Biochemist: The target is a Rieske domain-containing protein: MAPKKEVGRVSVAEVKEKGLVRLTHPPFDVLVAWSDGEVFAIEDACNHAGASLAEGWLEDDCVVCPMHAYVFELRTGKLQRPKGLCGDQRTYEAEIEGDEVVVYDTFSLVVG

The starting antibody Fv, numbered sequentially along each chain, is: VH: QITLKESGPTLVKPTQTLTLTCTFSGFSEPISRLAASWIRQPPGKALEWLASIARYNVKHYNPSLKSRLTVTKDTSKNQVVLTMTNMDPVDTATYYCARLYFTWFSYWGQGTLVTVSS VL: DIQMTQSPSSLSTSVGDRVTITCRASQDINTFVAWYQQKPGKAPKLLIYDADTLQSGVASRFSGSGSGTDFTFTISSLQPEDVATYFCQQAFRLPFTFGQGTKLEIK

Predicted structure:
């Protein structure tokens, strides 16, 4: 099992204040979200057309894409609306470490 | 029962600032967890979405009016507040607040007519 | 911005008749359409979302269909209490935009 790799970090204060924060990371940015005392991390680019989910809004435990209204569940990345038109968002592990949210890539490397 | 009620002035002079308040009642969750929108309808014209405010005060504005609009929540009173600057007679409309659920408006207030004239 | 063109602008028909109202979007909006009913002096009421899904508590005579750019709202058998203005909303992209409405009356 490959060790998890840190993707980036963002302050807990910022995520709690804004609810949705874009974490810049090559090759793909990560949405960091706060909901009811938990943190979540999913790929920021909406799988439909690449819009930033961090520019959207939360409803229940889902994020709504601002450009095309696609809805993804924060915990699983699963597409909730519309059905079957694009893939689920990739998820990352997010942990609170001190005053920061640290995001880790826990998937196996994808080689080109 | 779930209700939304708009309140504020019904007559505003040109150049003045309009402030409208929407009170949420009967929801099982406080306004801090709910998304809300402001929508207006000029006489004889289609409805126009103005602004939304969601959980964590995430805000979106109609780009055509963004410089004139501010939307906020007063969580202690379960209220959403719209401020619109530099009012003009063309802004005469019925103003609605609504519960934004994902991307549609599940509950609406009855609306309040705001007339902008000298 | 996405324009929603609604037709007809008004409609007068008889109790028991089938009513059809259409909205056309200026671009593909998938199924992201909602339909609202508004009676004079009353708040708008959500009837249908996602083009064809009936909101809870709404009578089954109301239905919707369509995807892409062409959407239809139907009342299968018009009742006296259905006299209202009906309007569509695209729920696809900010800014949300609305059809101009269809005023429905009974002959």
């Amino acid at each position: 099992m490959a060790p998890k790799k840190e993707v980036g970090r963002v302050s807990v204060a910022e995520v709690k204040e804004k609810g949705l924060v874009r974490l810049t990371h090559p090759p793909f940015d990560v949405l960091v979200a706060w909901s009811d005392g938990e943190v979540f991390a999913i790929e920021d680019a909406c799988n439909h057309a690449g819009a930033s989910l961090a520019e959207g809004w939360l409803e229940d435990d889902c994020v709504v894409c601002p450009m095309h209204a696609y809805v993804f569940e924060l915990r699983t990345g699963k597409l909730q609306r519309p059905k079957g038109l694009c893939g689920d968002q990739r998820t990352y592990e997010a942990e609170i470490e001190g005053d920061e949210v640290v995001v880790y890539d826990t998937f196996s490397l994808v080689v080109g | 029962q779930i209700t939304l009620k708009e309140s504020g002035p019904t007559l505003v002079k040109p150049t003045q600032t309009l402030t409208l308040t929407c009170t949420f009642s009967g929801f099982s969750e406080p306004i801090s967890r709910l998304a809300a929108s402001w929508i207006r309808q000029p006489p004889g014209k289609a409805l126009e979405w103005l602004a939304s405010i969601a959980r964590y005060n995430v805000k979106h504005y109609n780009p055509s009016l963004k410089s004139r609009l501010t939307v906020t929540k007063d969580t202690s009173k379960n209220q959403v507040v719209l401020t619109m600057t530099n009012m003009d007679p063309v802004d005469t409309a019925t103003y609605y607040c609504a519960r934004l659920y994902f991307t549609w408006f599940s509950y609406w207030g009855q609306g309040t007519l705001v007339t902008v004239s000298s | 911005d996405i324009q929603m063109t609604q037709s007809p602008s008004s409609l007068s028909t008889s109790v028991g008749d089938r009513v059809t109202i259409t909205c056309r979007a200026s671009q593909d909006i998938n199924t992201f359409v909602a339909w609202y009913q508004q009676k004079p002096g009353k708040a708008p009421k959500l009837l249908i979302y996602d083009a064809d899904t009936l909101q809870s508590g709404v009578a089954s005579r109301f239905s919707g269909s369509g995807s892409g750019t062409d959407f239809t709202f139907t009342i299968s058998s018009l009742q006296p209490e259905d006299v209202a203005t009906y309007f569509c909303q695209q729920a696809f992209r900010l800014p949300f935009t609305f059809g101009q409405g269809t005023k429905l009356e009974i002959k």

Structural biologist: Every structure and binding effect we discuss is computed rather than measured.

Biochemist: Should VH p.Tyr101Ile + p.Phe102Leu be considered a gain-of-binding design?

Structural biologist: No, predicted binding falls sharply, so the starting design remains the baseline. In CDR-H3, Tyr101 hydrogen-bonds to target Asp60, while Phe102 rests against target Glu59, Val64 and Val71. The smaller side chains may fill this site poorly, but no reliable pose emerges to show how.

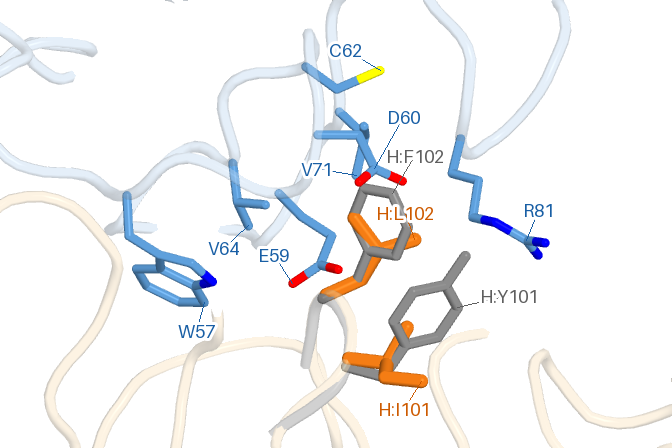
VH p.Tyr101Ile + p.Phe102Leu, with old side chains gray, new ones orange, and target residues including Glu59, Asp60 and Val64 blue. Only one of the repeated predictions is pictured each time, with dashes for its possible hydrogen bonds; some don't hold up in repeat predictions, and the text doesn't count them.

Biochemist: If we make VH p.Val58Lys + VL p.Phe92Val, do we lose affinity?

Structural biologist: No, we gain predicted affinity, and this becomes the baseline. VH Val58 only grazes the target, whereas lysine reaches from CDR-H2 to hydrogen-bond with the target's Ala54 backbone and lie along Glu55, Gly56 and Trp57. VL Val92 keeps phenylalanine's contacts with target His68 and Ala69. Either change could contribute.

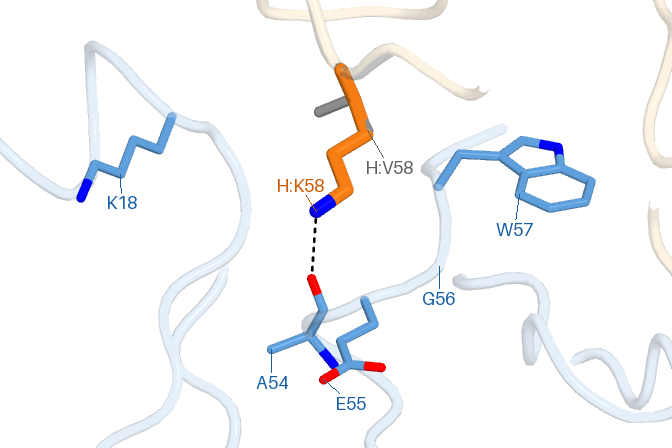
VH p.Val58Lys beside target Ala54, Glu55, Gly56 and Trp57.

Biochemist: Would one anticipate VL p.Phe96Tyr binding less well than the baseline?

Structural biologist: No, comparable binding is predicted, and the baseline stays. This CDR-L3 ring loosens its contact with target Trp57, while other contacts come and go, perhaps balancing out.

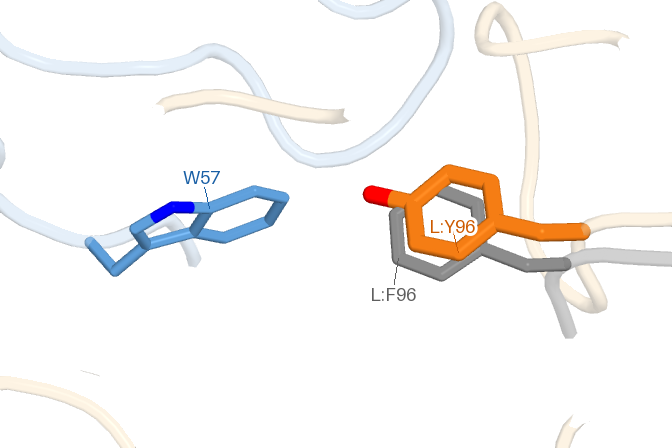
VL p.Phe96Tyr beside target Trp57.

Biochemist: Does VH p.Tyr101Trp + VL p.Phe96Tyr gain or lose affinity?

Structural biologist: It loses predicted affinity and is dropped. VH Trp101 still meets target Glu59 but lacks tyrosine's hydrogen bond to Asp60. Since the VL change alone is neutral, tryptophan is the likelier cause.

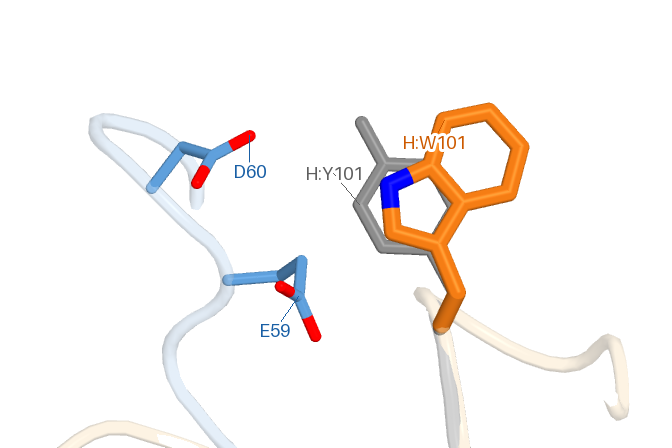
VH p.Tyr101Trp near target Glu59 and Asp60.

Biochemist: Does binding rise after VH p.Ala35Ser + VL p.Thr31Ile?

Structural biologist: Yes, predicted binding rises, and both changes carry forward. In CDR-H1, serine adds a hydroxyl that bonds to target Glu59, which alanine hardly reaches, although VH Arg99 loses its salt bridge to that glutamate. VL position 31 makes no lasting contact either way, but an indirect contribution remains possible.

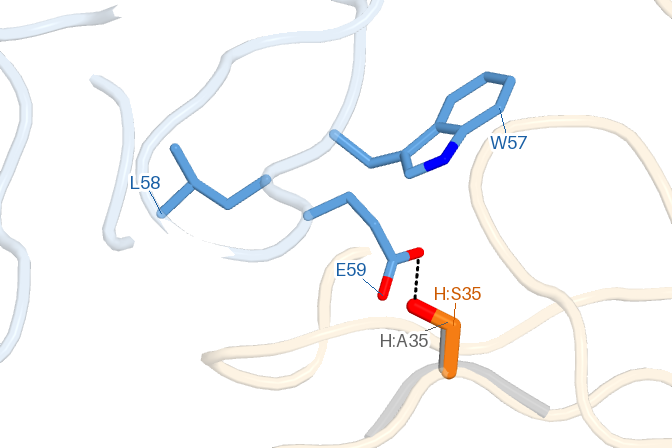
VH p.Ala35Ser with target Trp57, Leu58 and Glu59.

Biochemist: Does VL p.Phe32Tyr + p.Asp50Tyr count as a gain of binding?

Structural biologist: No, it is predicted to lose binding, so the baseline holds. VL Tyr32 keeps phenylalanine's contacts, but uncharged VL Tyr50 cannot replace aspartate's salt bridge to target Arg81. VH Thr103 and Trp104 also let go of that arginine, which plausibly adds to the cost.

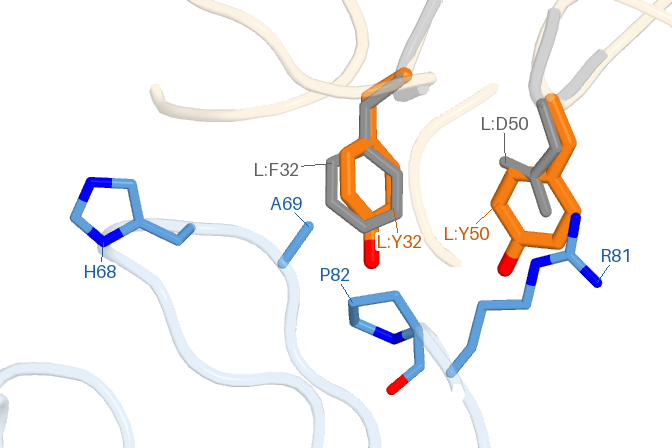
VL p.Phe32Tyr + p.Asp50Tyr around target Ala69, Arg81 and Pro82.

Biochemist: With VH p.Tyr56Trp + VL p.Arg93Ser, do we lose affinity?

Structural biologist: Yes, computed affinity falls, and neither is kept. The larger CDR-H2 ring picks up target Lys16 and Lys18 but leaves Leu58. The short VL serine gives up arginine's hydrogen bond to the target's Met67 backbone. Either loss might matter.

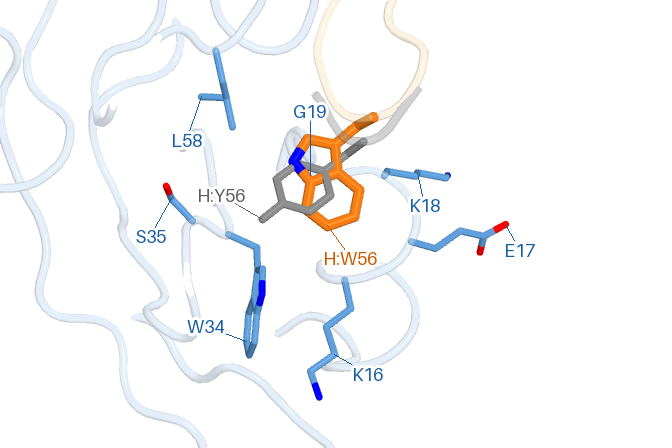
VH p.Tyr56Trp among target Lys16, Lys18, Trp34 and Leu58.

Biochemist: Is VH p.Lys58Arg + p.Trp104Glu expected to bind less well than the baseline?

Structural biologist: Yes, much weaker binding is predicted, so the baseline stands. VH Arg58 bonds to the target backbone at Leu20 and Ala54 instead of Ala54 and Gly56. VH Glu104 swaps tryptophan's packing against target Arg81 for a salt bridge. A charge pair may be poor compensation for a broad ring, though the two changes are not separated.

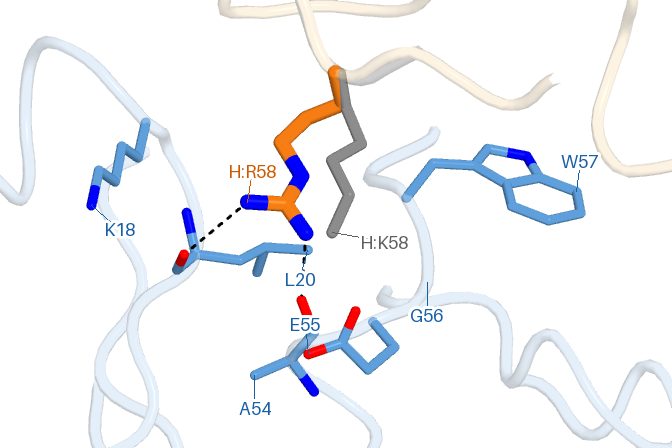
VH p.Lys58Arg near target Leu20, Ala54 and Gly56.

Biochemist: Explain whether VH p.His60Phe gains or loses affinity.

Structural biologist: It gains predicted affinity and becomes the baseline. This CDR-H2 position gives up a hydrogen bond to the target's Glu55 backbone but stays against Trp57. A more hydrophobic ring probably suits that tryptophan well enough to outweigh the lost bond.

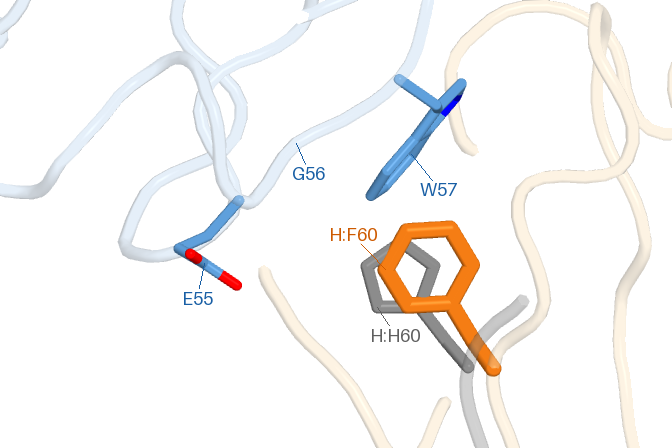
VH p.His60Phe beside target Glu55, Gly56 and Trp57.

Biochemist: Does binding go up with VH p.Leu100Gln?

Structural biologist: No, modelled binding stays flat, and leucine remains. Either side chain at this CDR-H3 position only brushes target Trp57 and Glu59. VH Arg99 regains its salt bridge to Glu59, perhaps offsetting packing lost by VL Phe32 and Phe96.

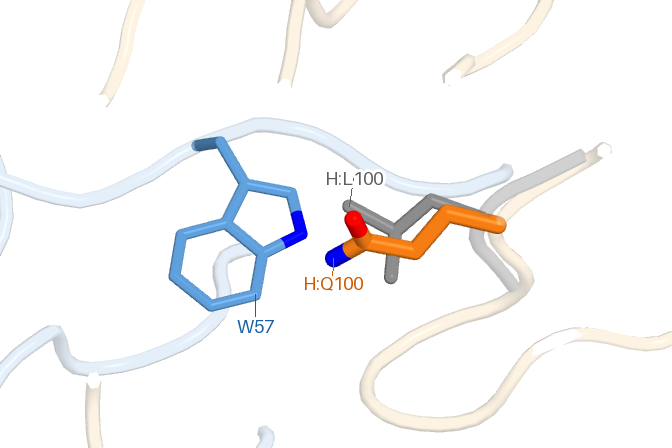
VH p.Leu100Gln near target Trp57.

Biochemist: Should VH p.Ser35Lys + p.Tyr56His be considered a gain of binding?

Structural biologist: No, it loses predicted binding and is set aside. VH Lys35 forms a salt bridge with target Glu59, and VH His56 finds new backbone hydrogen bonds but no longer nestles against target Trp34 and Leu58. VH Phe102 also leaves target Val64. The new polar contacts apparently do not repay the lost packing.

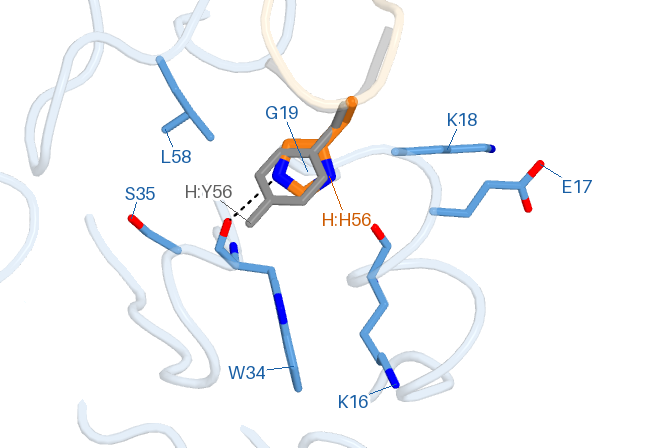
VH p.Tyr56His among target Lys16, Trp34 and Leu58.

Biochemist: If we make VH p.Tyr56Arg + VL p.Arg93Ile, does affinity drop?

Structural biologist: Yes, predicted affinity drops steeply, leaving the baseline unchanged. VL Ile93 gains contact with target His68, but VH Arg56 leaves target Trp34 and Leu58 and lies by Lys16 to Gly19, where nearby lysines may disfavor its charge. VH Arg55 also loses its bonds to target Ser35 and Asp36, and VH Ser35 its bond to target Glu59.

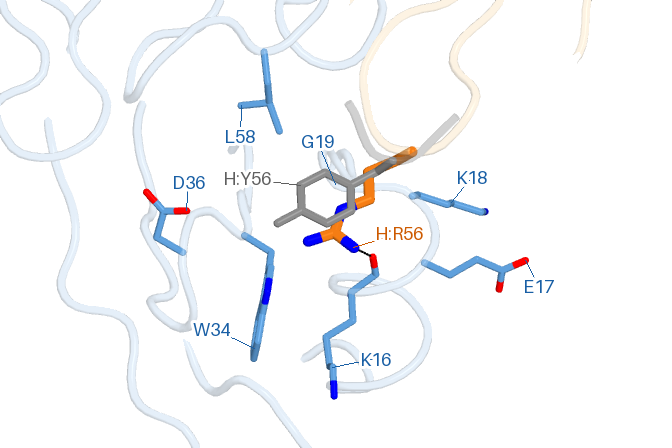
VH p.Tyr56Arg with target Lys16, Lys18, Trp34 and Asp36.

Biochemist: Would one anticipate VH p.Lys58Leu + p.Tyr101His binding less well?

Structural biologist: Yes, far weaker binding is predicted, and neither carries forward. Leucine touches target Leu20 but cannot make lysine's hydrogen bonds to the target's Ala54 and Gly56 backbone. Histidine stays by target Glu59 but loses Asp60. Giving up polar anchors in two loops may explain the size of the drop.

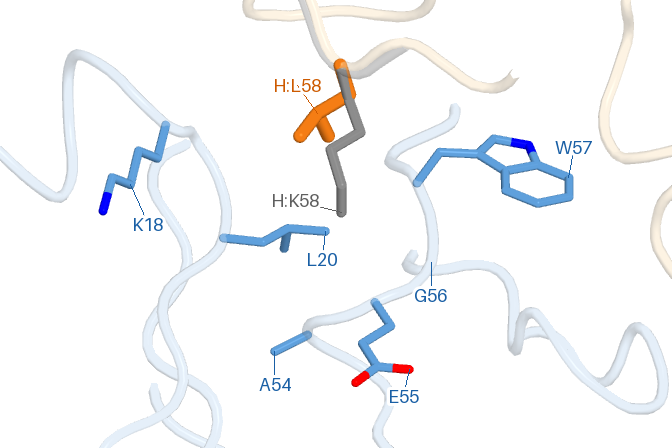
VH p.Lys58Leu near target Leu20, Ala54 and Gly56.

Biochemist: Is affinity gained or lost with VH p.Thr103Trp?

Structural biologist: It is predicted to be lost, so threonine stays. Tryptophan spreads from CDR-H3 over target Val64, Pro66 and Ala69 but forfeits the hydrogen bond to Arg81. Backbone bonds from VH Phe102 to target Trp57 and VL Val92 to target Ala69 also vanish, suggesting that its bulk displaces neighbors.

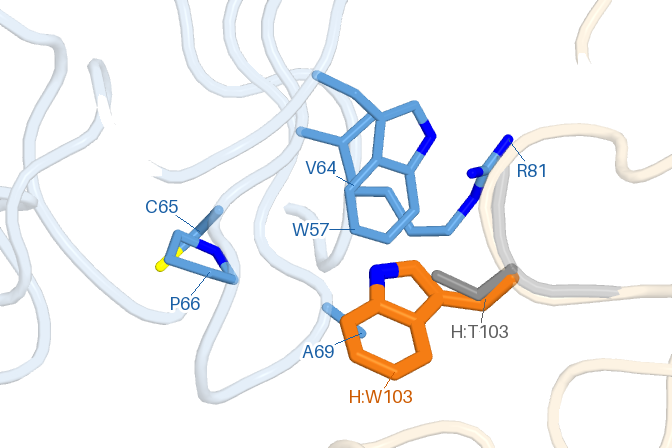
VH p.Thr103Trp among target Trp57, Val64, Pro66, Ala69 and Arg81.

Biochemist: Does binding rise after VL p.Arg93Gln + p.Leu94Thr?

Structural biologist: No, computed binding is level, and the baseline holds. VL position 93 skims target Pro66 and Met67 either way, and VL position 94 loses only a faint contact with target Trp57. These CDR-L3 side chains seem peripheral here.

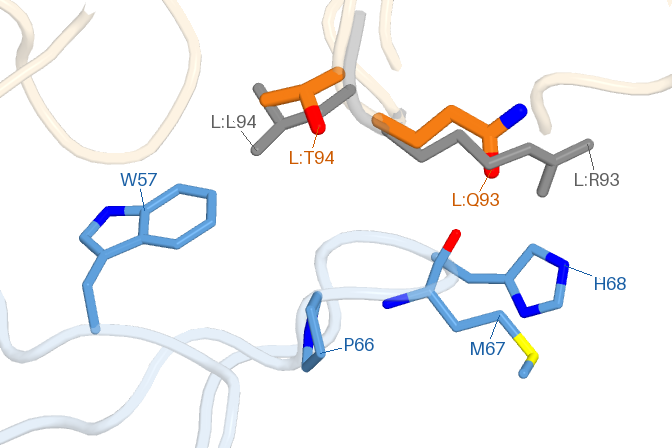
VL p.Arg93Gln + p.Leu94Thr near target Trp57, Pro66, Met67 and His68.

Biochemist: Is VH p.Phe60Ser + p.Leu100Asn a gain-of-binding design?

Structural biologist: No, it loses modelled binding and is not kept. Serine lacks phenylalanine's contact with target Trp57, asparagine loses leucine's slight touch there, and VH Phe102 loses its backbone bond to the same residue. That fits a preference for hydrophobic cover over Trp57.

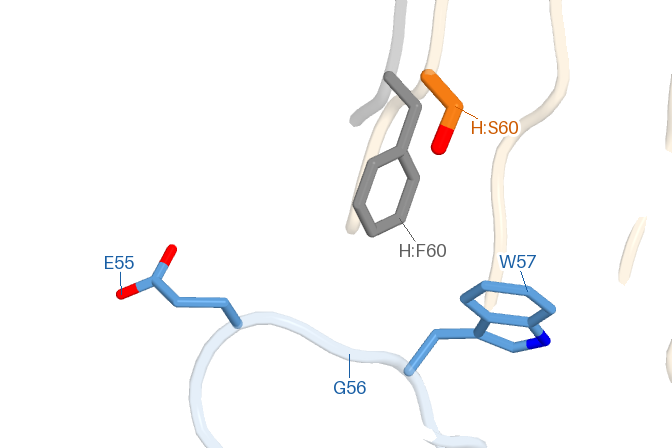
VH p.Phe60Ser beside target Glu55, Gly56 and Trp57.

Biochemist: If we make VH p.Leu100His + p.Tyr101Phe, do we lose affinity?

Structural biologist: Yes, predicted affinity falls, and the baseline stays. VH position 100 remains marginal, while phenylalanine, lacking the hydroxyl, loses the bond to target Asp60. That bond again looks valuable, although VL Phe32 and Phe96 also shed contacts and histidine may share responsibility.

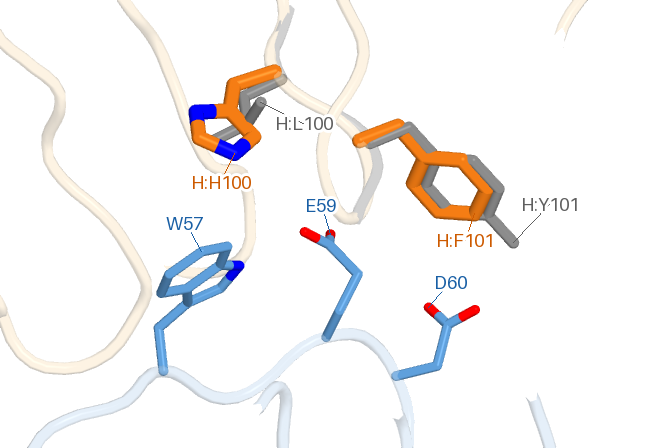
VH p.Leu100His + p.Tyr101Phe with target Trp57, Glu59 and Asp60.

Biochemist: Which design is best overall?

Structural biologist: The one carrying VH p.Ala35Ser + p.Val58Lys + p.His60Phe and VL p.Thr31Ile + p.Phe92Val. It is predicted to bind far better than the start, with a confidently modelled interface: VH: QITLKESGPTLVKPTQTLTLTCTFSGFSEPISRLSASWIRQPPGKALEWLASIARYNKKFYNPSLKSRLTVTKDTSKNQVVLTMTNMDPVDTATYYCARLYFTWFSYWGQGTLVTVSS VL: DIQMTQSPSSLSTSVGDRVTITCRASQDINIFVAWYQQKPGKAPKLLIYDADTLQSGVASRFSGSGSGTDFTFTISSLQPEDVATYFCQQAVRLPFTFGQGTKLEIK

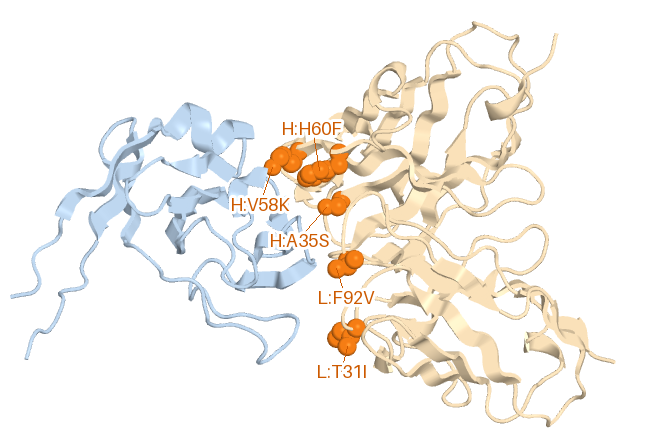
The final complex, with the target pale blue, the binder pale orange and side chains that differ from the start as orange spheres.

Biochemist: What does this target want from a binder?

Structural biologist: The predictions favor hydrophobic cover for target Trp57, supplied by VH Phe60 with VH Ala54 and VL Phe96. Other rings extend the packing: VH Tyr56 against target Trp34 and Leu58, VH Phe102 against target Val64 and Val71, and VL Phe32 against target Ala69 and Pro82.

They also favor well-placed polar partners: hydroxyls at VH Ser35 and Tyr101 for target Glu59 and Asp60, VH Arg33 and Arg55 for target Asp36, and VH Lys58 for the target backbone at Ala54 and Gly56. Target Arg81 takes an acid at VL Asp50, a small polar residue at VH Thr103 and a ring at VH Trp104.

They argue against bulk at VH position 103 and, on evidence from paired changes, against replacing VH Tyr56, Lys58, Tyr101, Phe102 or Trp104, or VL Asp50. A new salt bridge is no assurance of better predicted binding when aromatic packing is lost along the way.